Fitting a minibinder to the helices of a tail assembly chaperone

The target, a tail assembly chaperone, posed a problem of fit: its helical surface mixed bulky nonpolar side chains with small alanines and charged groups. A binder for such a site has to shield the nonpolar atoms from water while leaving the charges solvated or paired. All structures here were predicted, and each verdict on binding was computed from those models, with nothing measured.

Target sequence: MSEINMQEAEARSLEFVKIATFAALHIQAVNSALEAGDLESLKGSIEFGEKVSKAVLSQVPQEIQMEVLLDLLGSVMGA

Starting minibinder, 77 residues: VTLREFIEALRELLERFGDEEAFARTARRYRRRFAGDPFAAGVVELLVREHEELMRGSPEAREAFRRRVLRFLDRRR

Predicted complex (target, then binder):
């Protein structure tokens, strides 16, 4: 396998930061809604997570996108 | 998982980046702690994979990755 160079390492770091940011925003939104006991806010946070996931995943093959969406829906629905 | 716990986990992992034994111990701890949160656990697993790949690369590339991510995390205090 190719050795990772400086340019590739910088690109990987930026992509990781983007993914970590989306996860952090989702964590915060869900916890805020749960803490408030606000079902409308919780529903909005789930919809936000779906929109963010779709925006991030638009750069990946459709087969992978579907697997990620199914995993997220399973986690949210508890089934 | 709270935002504070998530950011602290990433910071600790990055502090140990490059030290295979210490990184692995820290990753195992957070993998267990975040088992109920697939977003947090997923990001930890992604960082584990990046660590594995960057350990095969140059130390300079590994440090560049580590430094940029830590800079981001410090902004999130």
């Amino acid at each position: 396998m190719s050795e990772i160079n400086m340019q590739e390492a910088e690109a990987r770091s930026l992509e990781f930061v983007k993914i970590a940011t989306f996860a952090a925003l989702h964590i915060q939104a869900v916890n805020s809604a749960l803490e408030a006991g606000d079902l409308e806010s919780l529903k909005g946070s789930i919809e936000f997570g779906e929109k963010v996931s779709k925006a991030v995943l638009s750069q990946v093959p459709q087969e992978i996108q579907m697997e990620v969406l199914l995993d997220l829906l399973g986690s949210v629905m508890g089934a | 998982v709270t935002l504070r716990e998530f950011i602290e986990a990433l910071r600790e992992l990055l502090e140990r980046f490059g030290d295979e034994e210490a990184f692995a111990r820290t990753a195992r701890r957070y993998r267990r702690r975040f088992a109920g949160d697939p977003f947090a656990a997923g990001v930890v697993e992604l960082l584990v994979r990046e660590h594995e790949e960057l350990m095969r690369g140059s130390p300079e590339a590994r440090e560049a990755f580590r430094r940029r991510v830590l800079r981001f995390l410090d902004r999130r205090r």

Each mutant was made from and compared with the working design, the best one so far. Target residues are always marked as such; all others belong to the binder.

1. E52->R with A64->V was predicted to be advantageous. On helix 4, A64 had touched only target M6, whereas valine also reached target A9 and E10. Position 52, on helix 3, had no consistent partner before or after. Extra burial by valine is a plausible cause, though neither change was tested alone. Both entered the working design.

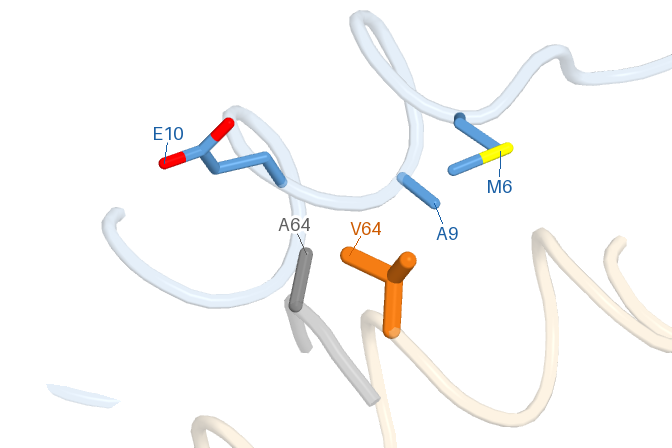
A64->V beside target M6, A9 and E10, with the old side chain gray, the new one orange and target residues blue. In every panel, a dashed line is a polar contact in that particular model; the text counts only contacts that most of the models share.

2. P38->N with F39->V was tolerated, leaving predicted binding about level. On helix 3, asparagine gave up proline's contact with target E50 and its backbone hydrogen bond to target S53. Valine kept target A23 and H26 and added target S53, but lost the ring's contacts with target F22, F48, G49 and V52. The lost contacts seemed dispensable, and the working design stood.

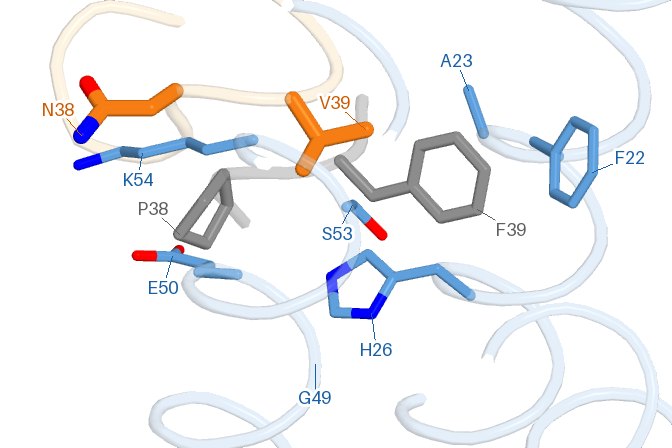
F39->V and P38->N near target F22, A23, H26, E50 and S53.

3. D37->L came out neutral in the prediction. This loop residue exchanged a hydrogen bond to target H26 for nonpolar contact with target V30, perhaps an even trade. It was not kept.

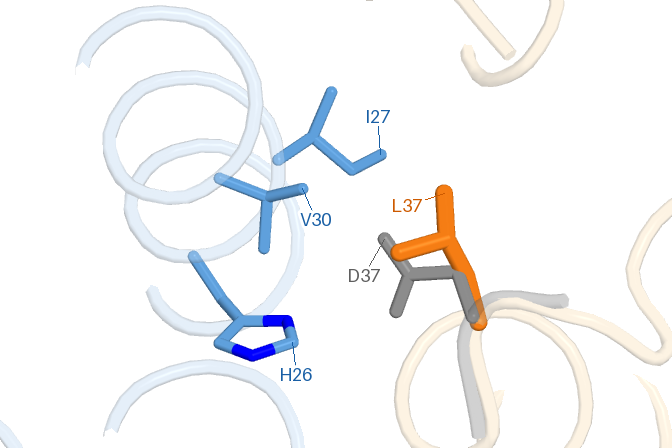
D37->L with target H26, I27 and V30.

4. L46->F with F65->V was predicted to be severely damaging. L46 on helix 3 had rested against target F16, I19 and V56, and F65 on helix 4 against target R12, S13 and F16. The mutant could not be placed reliably on the target. Crowding at 46 or a cavity at 65 could each have spoiled the fit around target F16.

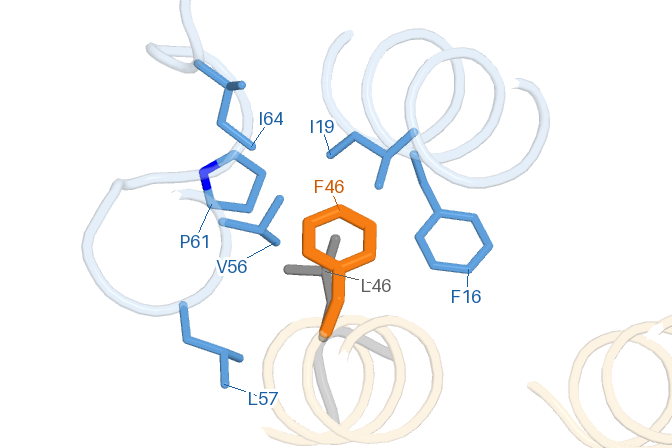
L46->F superimposed on the earlier pose, near target F16, I19 and V56.

5. For R76->F, the prediction was essentially unchanged. Arginine on helix 4 had made no lasting contact, while phenylalanine met target A24; elsewhere, F39 lost target G49. The added nonpolar contact brought no evident net benefit and was not retained.

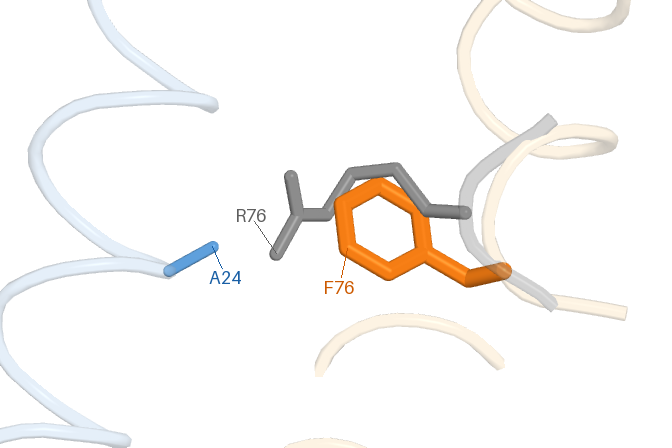
R76->F beside target A24, with the old binder overlaid on the new pose.

6. F39->M was predicted to be tolerated, without gain. Methionine held only target A23 and H26 from the ring's broader footprint, suggesting that a flexible nonpolar chain could suffice here. The working design kept F39.

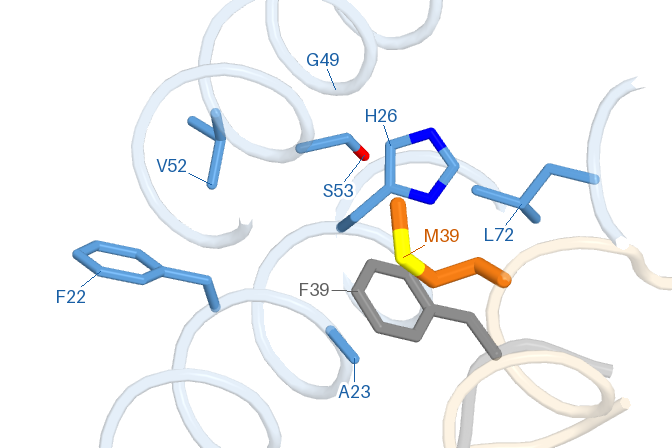
F39->M among target F22, A23, H26, G49 and V52.

7. Combining G57->P and V64->M was highly damaging in the model. The loop glycine had only grazed target I4, and V64 had covered target M6, A9 and E10. No dependable arrangement of the complex emerged. Proline may have strained the loop, or methionine may have been too long for the valine site.

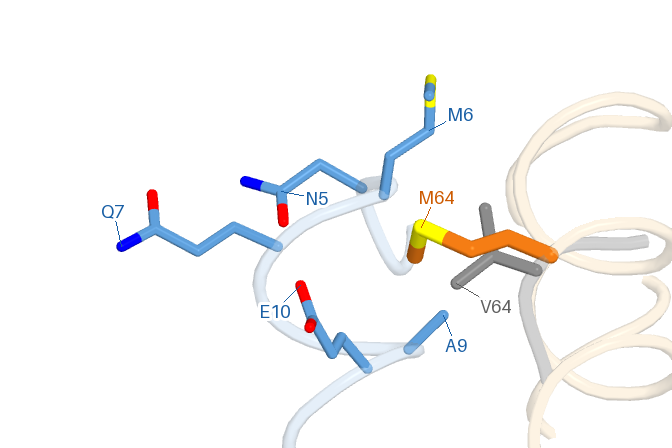
V64->M superimposed on the earlier pose, near target M6, A9 and E10.

8. F39->W with F65->V was predicted to do heavy damage. The mutant's position on the target became uncertain, so its contacts could not be read. Tryptophan might have crowded the area around target H26, but this mutant also shared F65->V with mutant 4, casting suspicion on the loss of the ring beside target F16.

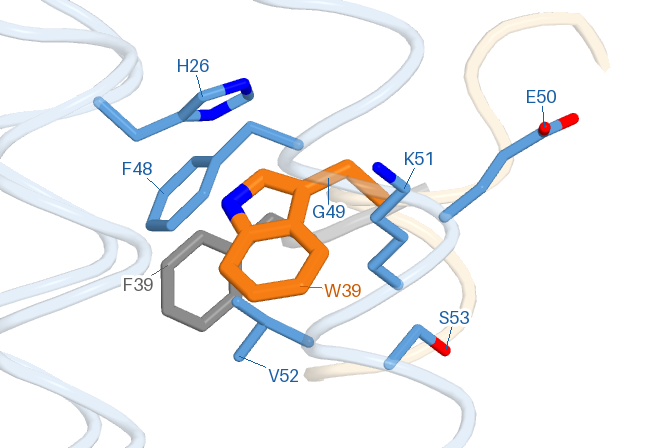
F39->W superimposed on the earlier pose, near target H26, F48 and V52.

9. F39->I made little difference to predicted binding. Isoleucine retained target A23, H26, G49 and V52, lost target F22 and F48, and added target S53. An aliphatic side chain again seemed an adequate substitute, though it was not adopted.

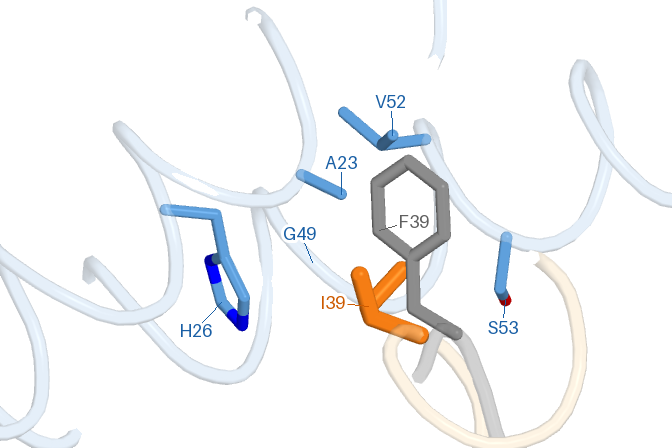
F39->I near target A23, H26 and V52, with the old binder overlaid on the new pose.

10. L10->W with F65->R was computed to be strongly damaging. Both L10, on helix 1, and F65 had touched target F16, and the mutant had no trustworthy placement. Burying a charge beside that ring could be costly, as could fitting in a tryptophan; the pair did not separate these explanations.

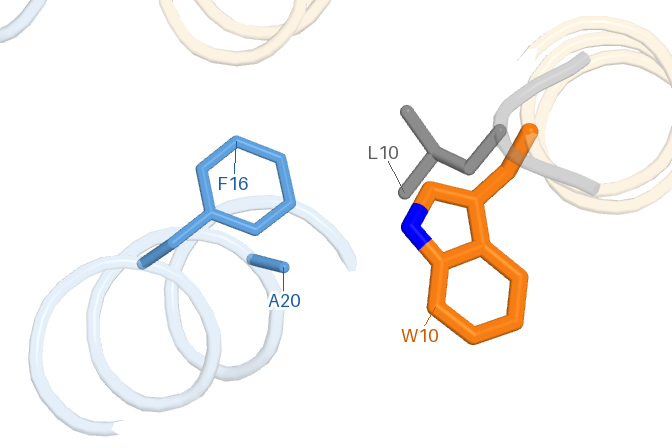
L10->W superimposed on the earlier pose, beside target F16 and A20.

11. G42->A was advantageous in the prediction. Glycine on helix 3 had scarcely reached target S53 and L57, whereas alanine sat against both and against target V56. R31 also gained target V68 and D71, and V48 gained target I64. The methyl group probably filled a small gap and may have steadied the helix. It was carried forward.

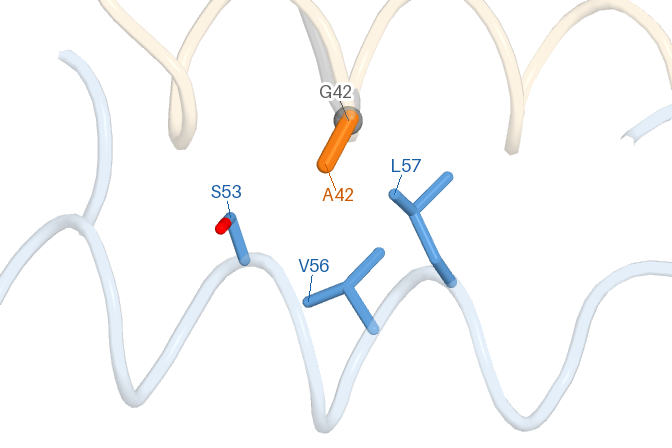
G42->A near target S53, V56 and L57, with the old binder overlaid on the new pose.

12. V1->M brought a predicted advantage and joined the working design. Like valine, the terminal methionine touched target I27 and made a backbone hydrogen bond to target N31. Elsewhere, P38 gained a backbone hydrogen bond to target S53, while A61 lost target M6. These contacts do not clearly explain the improvement.

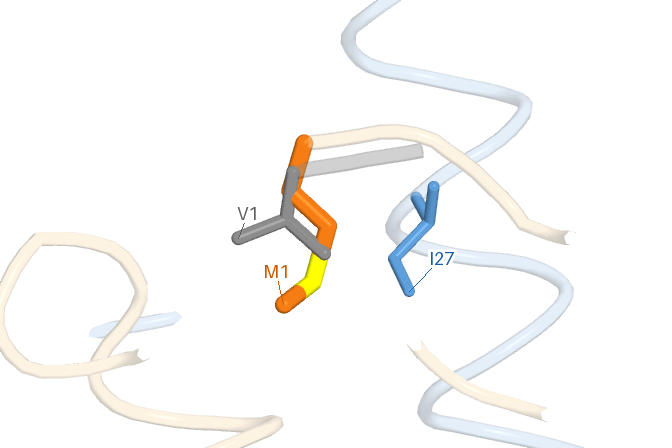
V1->M beside target I27.

13. V69->F was predicted to be damaging. Valine on helix 4 had lain against target S13 and F16; phenylalanine met target F16, V17 and A20, and the P38 hydrogen bond to target S53 disappeared. The larger ring may have nudged the helices out of their preferred fit.

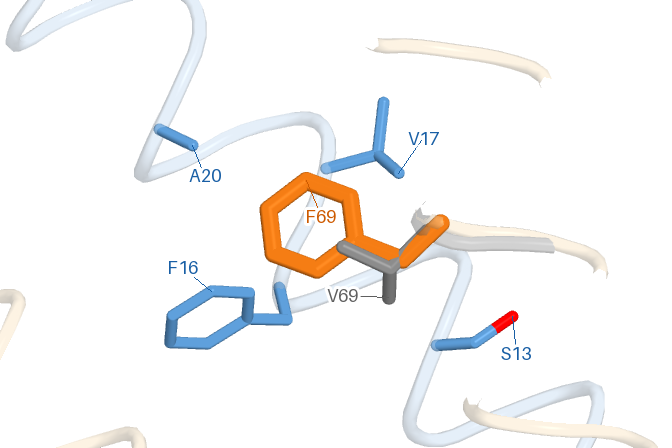
V69->F with target S13, F16, V17 and A20.

14. A42->Y did severe damage to modelled binding. Tyrosine kept target V56 and L57 but traded target S53 for target V68. Meanwhile R31 lost target V68 and D71, and R32 lost its salt bridge to target D71. A space suited to a methyl group apparently could not take a ring without displacing helix 2.

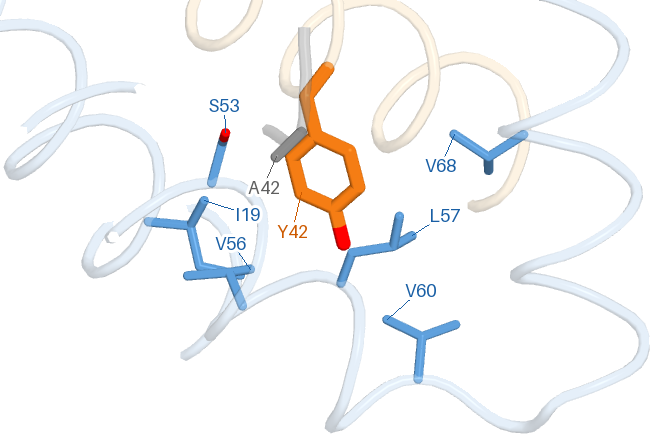
A42->Y among target S53, V56, L57 and V68.

15. F72->Y was tolerated, with no predicted gain. The helix 4 ring stayed against target V17, and its new hydroxyl hydrogen-bonded to target T21. That bond may only have repaid the cost of removing water from the polar groups. F72 remained.

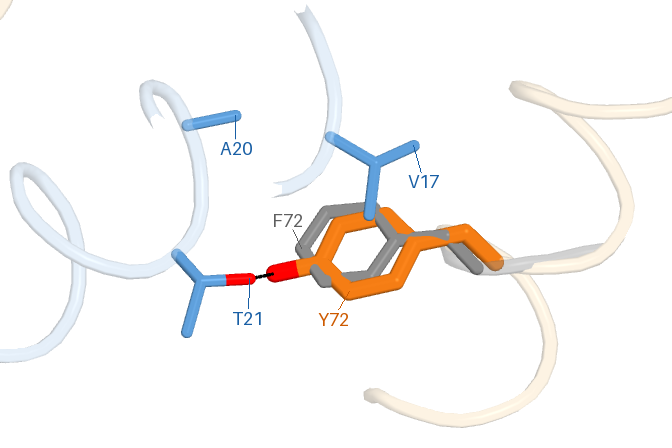
F72->Y with target V17, A20 and T21.

16. The prediction for L47->V was damaging. Either helix 3 side chain touched target F16, while E45 gained target V60 and P38 lost its hydrogen bond to target S53. The contacts leave the cause unclear, though valine is shorter and less favorable in a helix.

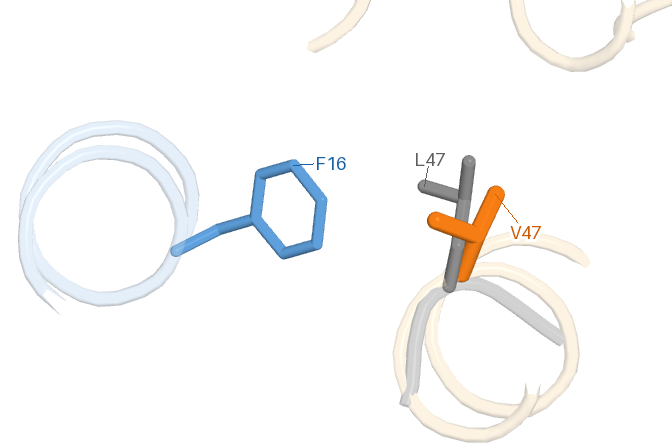
L47->V beside target F16.

17. E53->I with V69->H was predicted to be very damaging. E53 on helix 3 had leaned on target R12, and V69 on target S13 and F16; the mutant gave no reliable complex. Removing an acid near arginine could have contributed, as could putting a larger, polar ring where phenylalanine had already fared poorly.

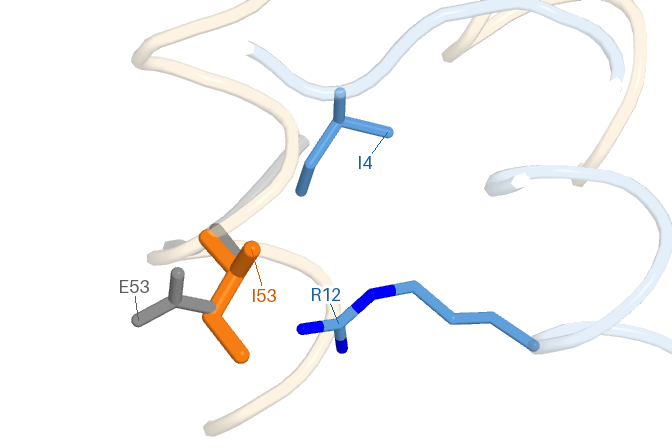
E53->I superimposed on the earlier pose, near target I4 and R12.

18. F6->M was sharply damaging in the model. The helix 1 ring had spanned target A23, A24 and I27, but methionine reached only target A24. R31 and R32 also lost their hold around target V68 and D71. A broad, rigid ring probably covered the small alanines better and helped seat the whole binder.

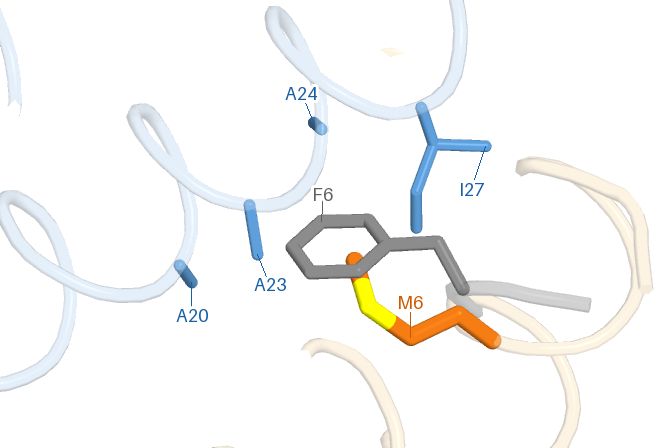
F6->M with target A20, A23, A24 and I27.

The best design overall was mutant 12, which carried V1->M, G42->A, E52->R and A64->V and was predicted to be far better than the start.

Final sequence: MTLREFIEALRELLERFGDEEAFARTARRYRRRFAGDPFAAAVVELLVREHRELMRGSPEAREVFRRRVLRFLDRRR

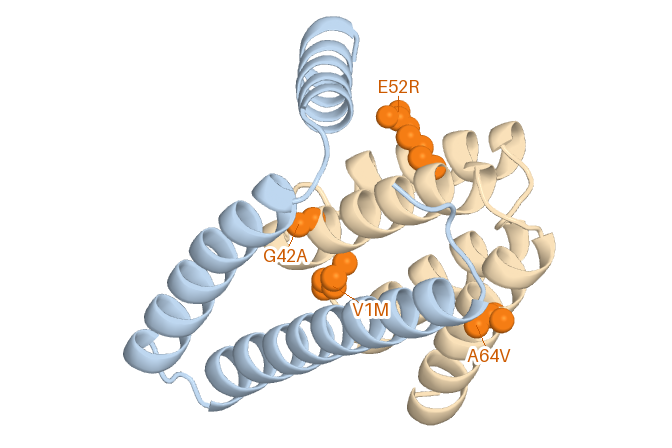
The final complex, with the target pale blue, the binder pale orange and side chains that differ from the start as orange spheres.

The predictions favored a nonpolar core built from V43, L46, L47, F65 and V69 around target F16, with F6 covering target A23, A24 and I27. Single changes supported phenylalanine at 6, leucine at 47 and compact valine at 69. F65 also appeared important, although it was never changed alone. Alanine suited position 42 better than glycine or tyrosine, methionine was preferred at 1, and valine at 64 was favored together with arginine at 52. Position 39 was more permissive, accepting methionine or isoleucine.

Around this core, the final model paired R31 and R32 with target D71, E50 with target R12, and R68 with target E10. R52, initially without a partner, formed salt bridges with target E63 and E67. The separate value of these pairs was not tested. Overall, the predictions favored filling small gaps with small nonpolar groups, and they argued against bulky rings at 42 and 69, trimming side chains around target F16, or assuming that every added contact helps.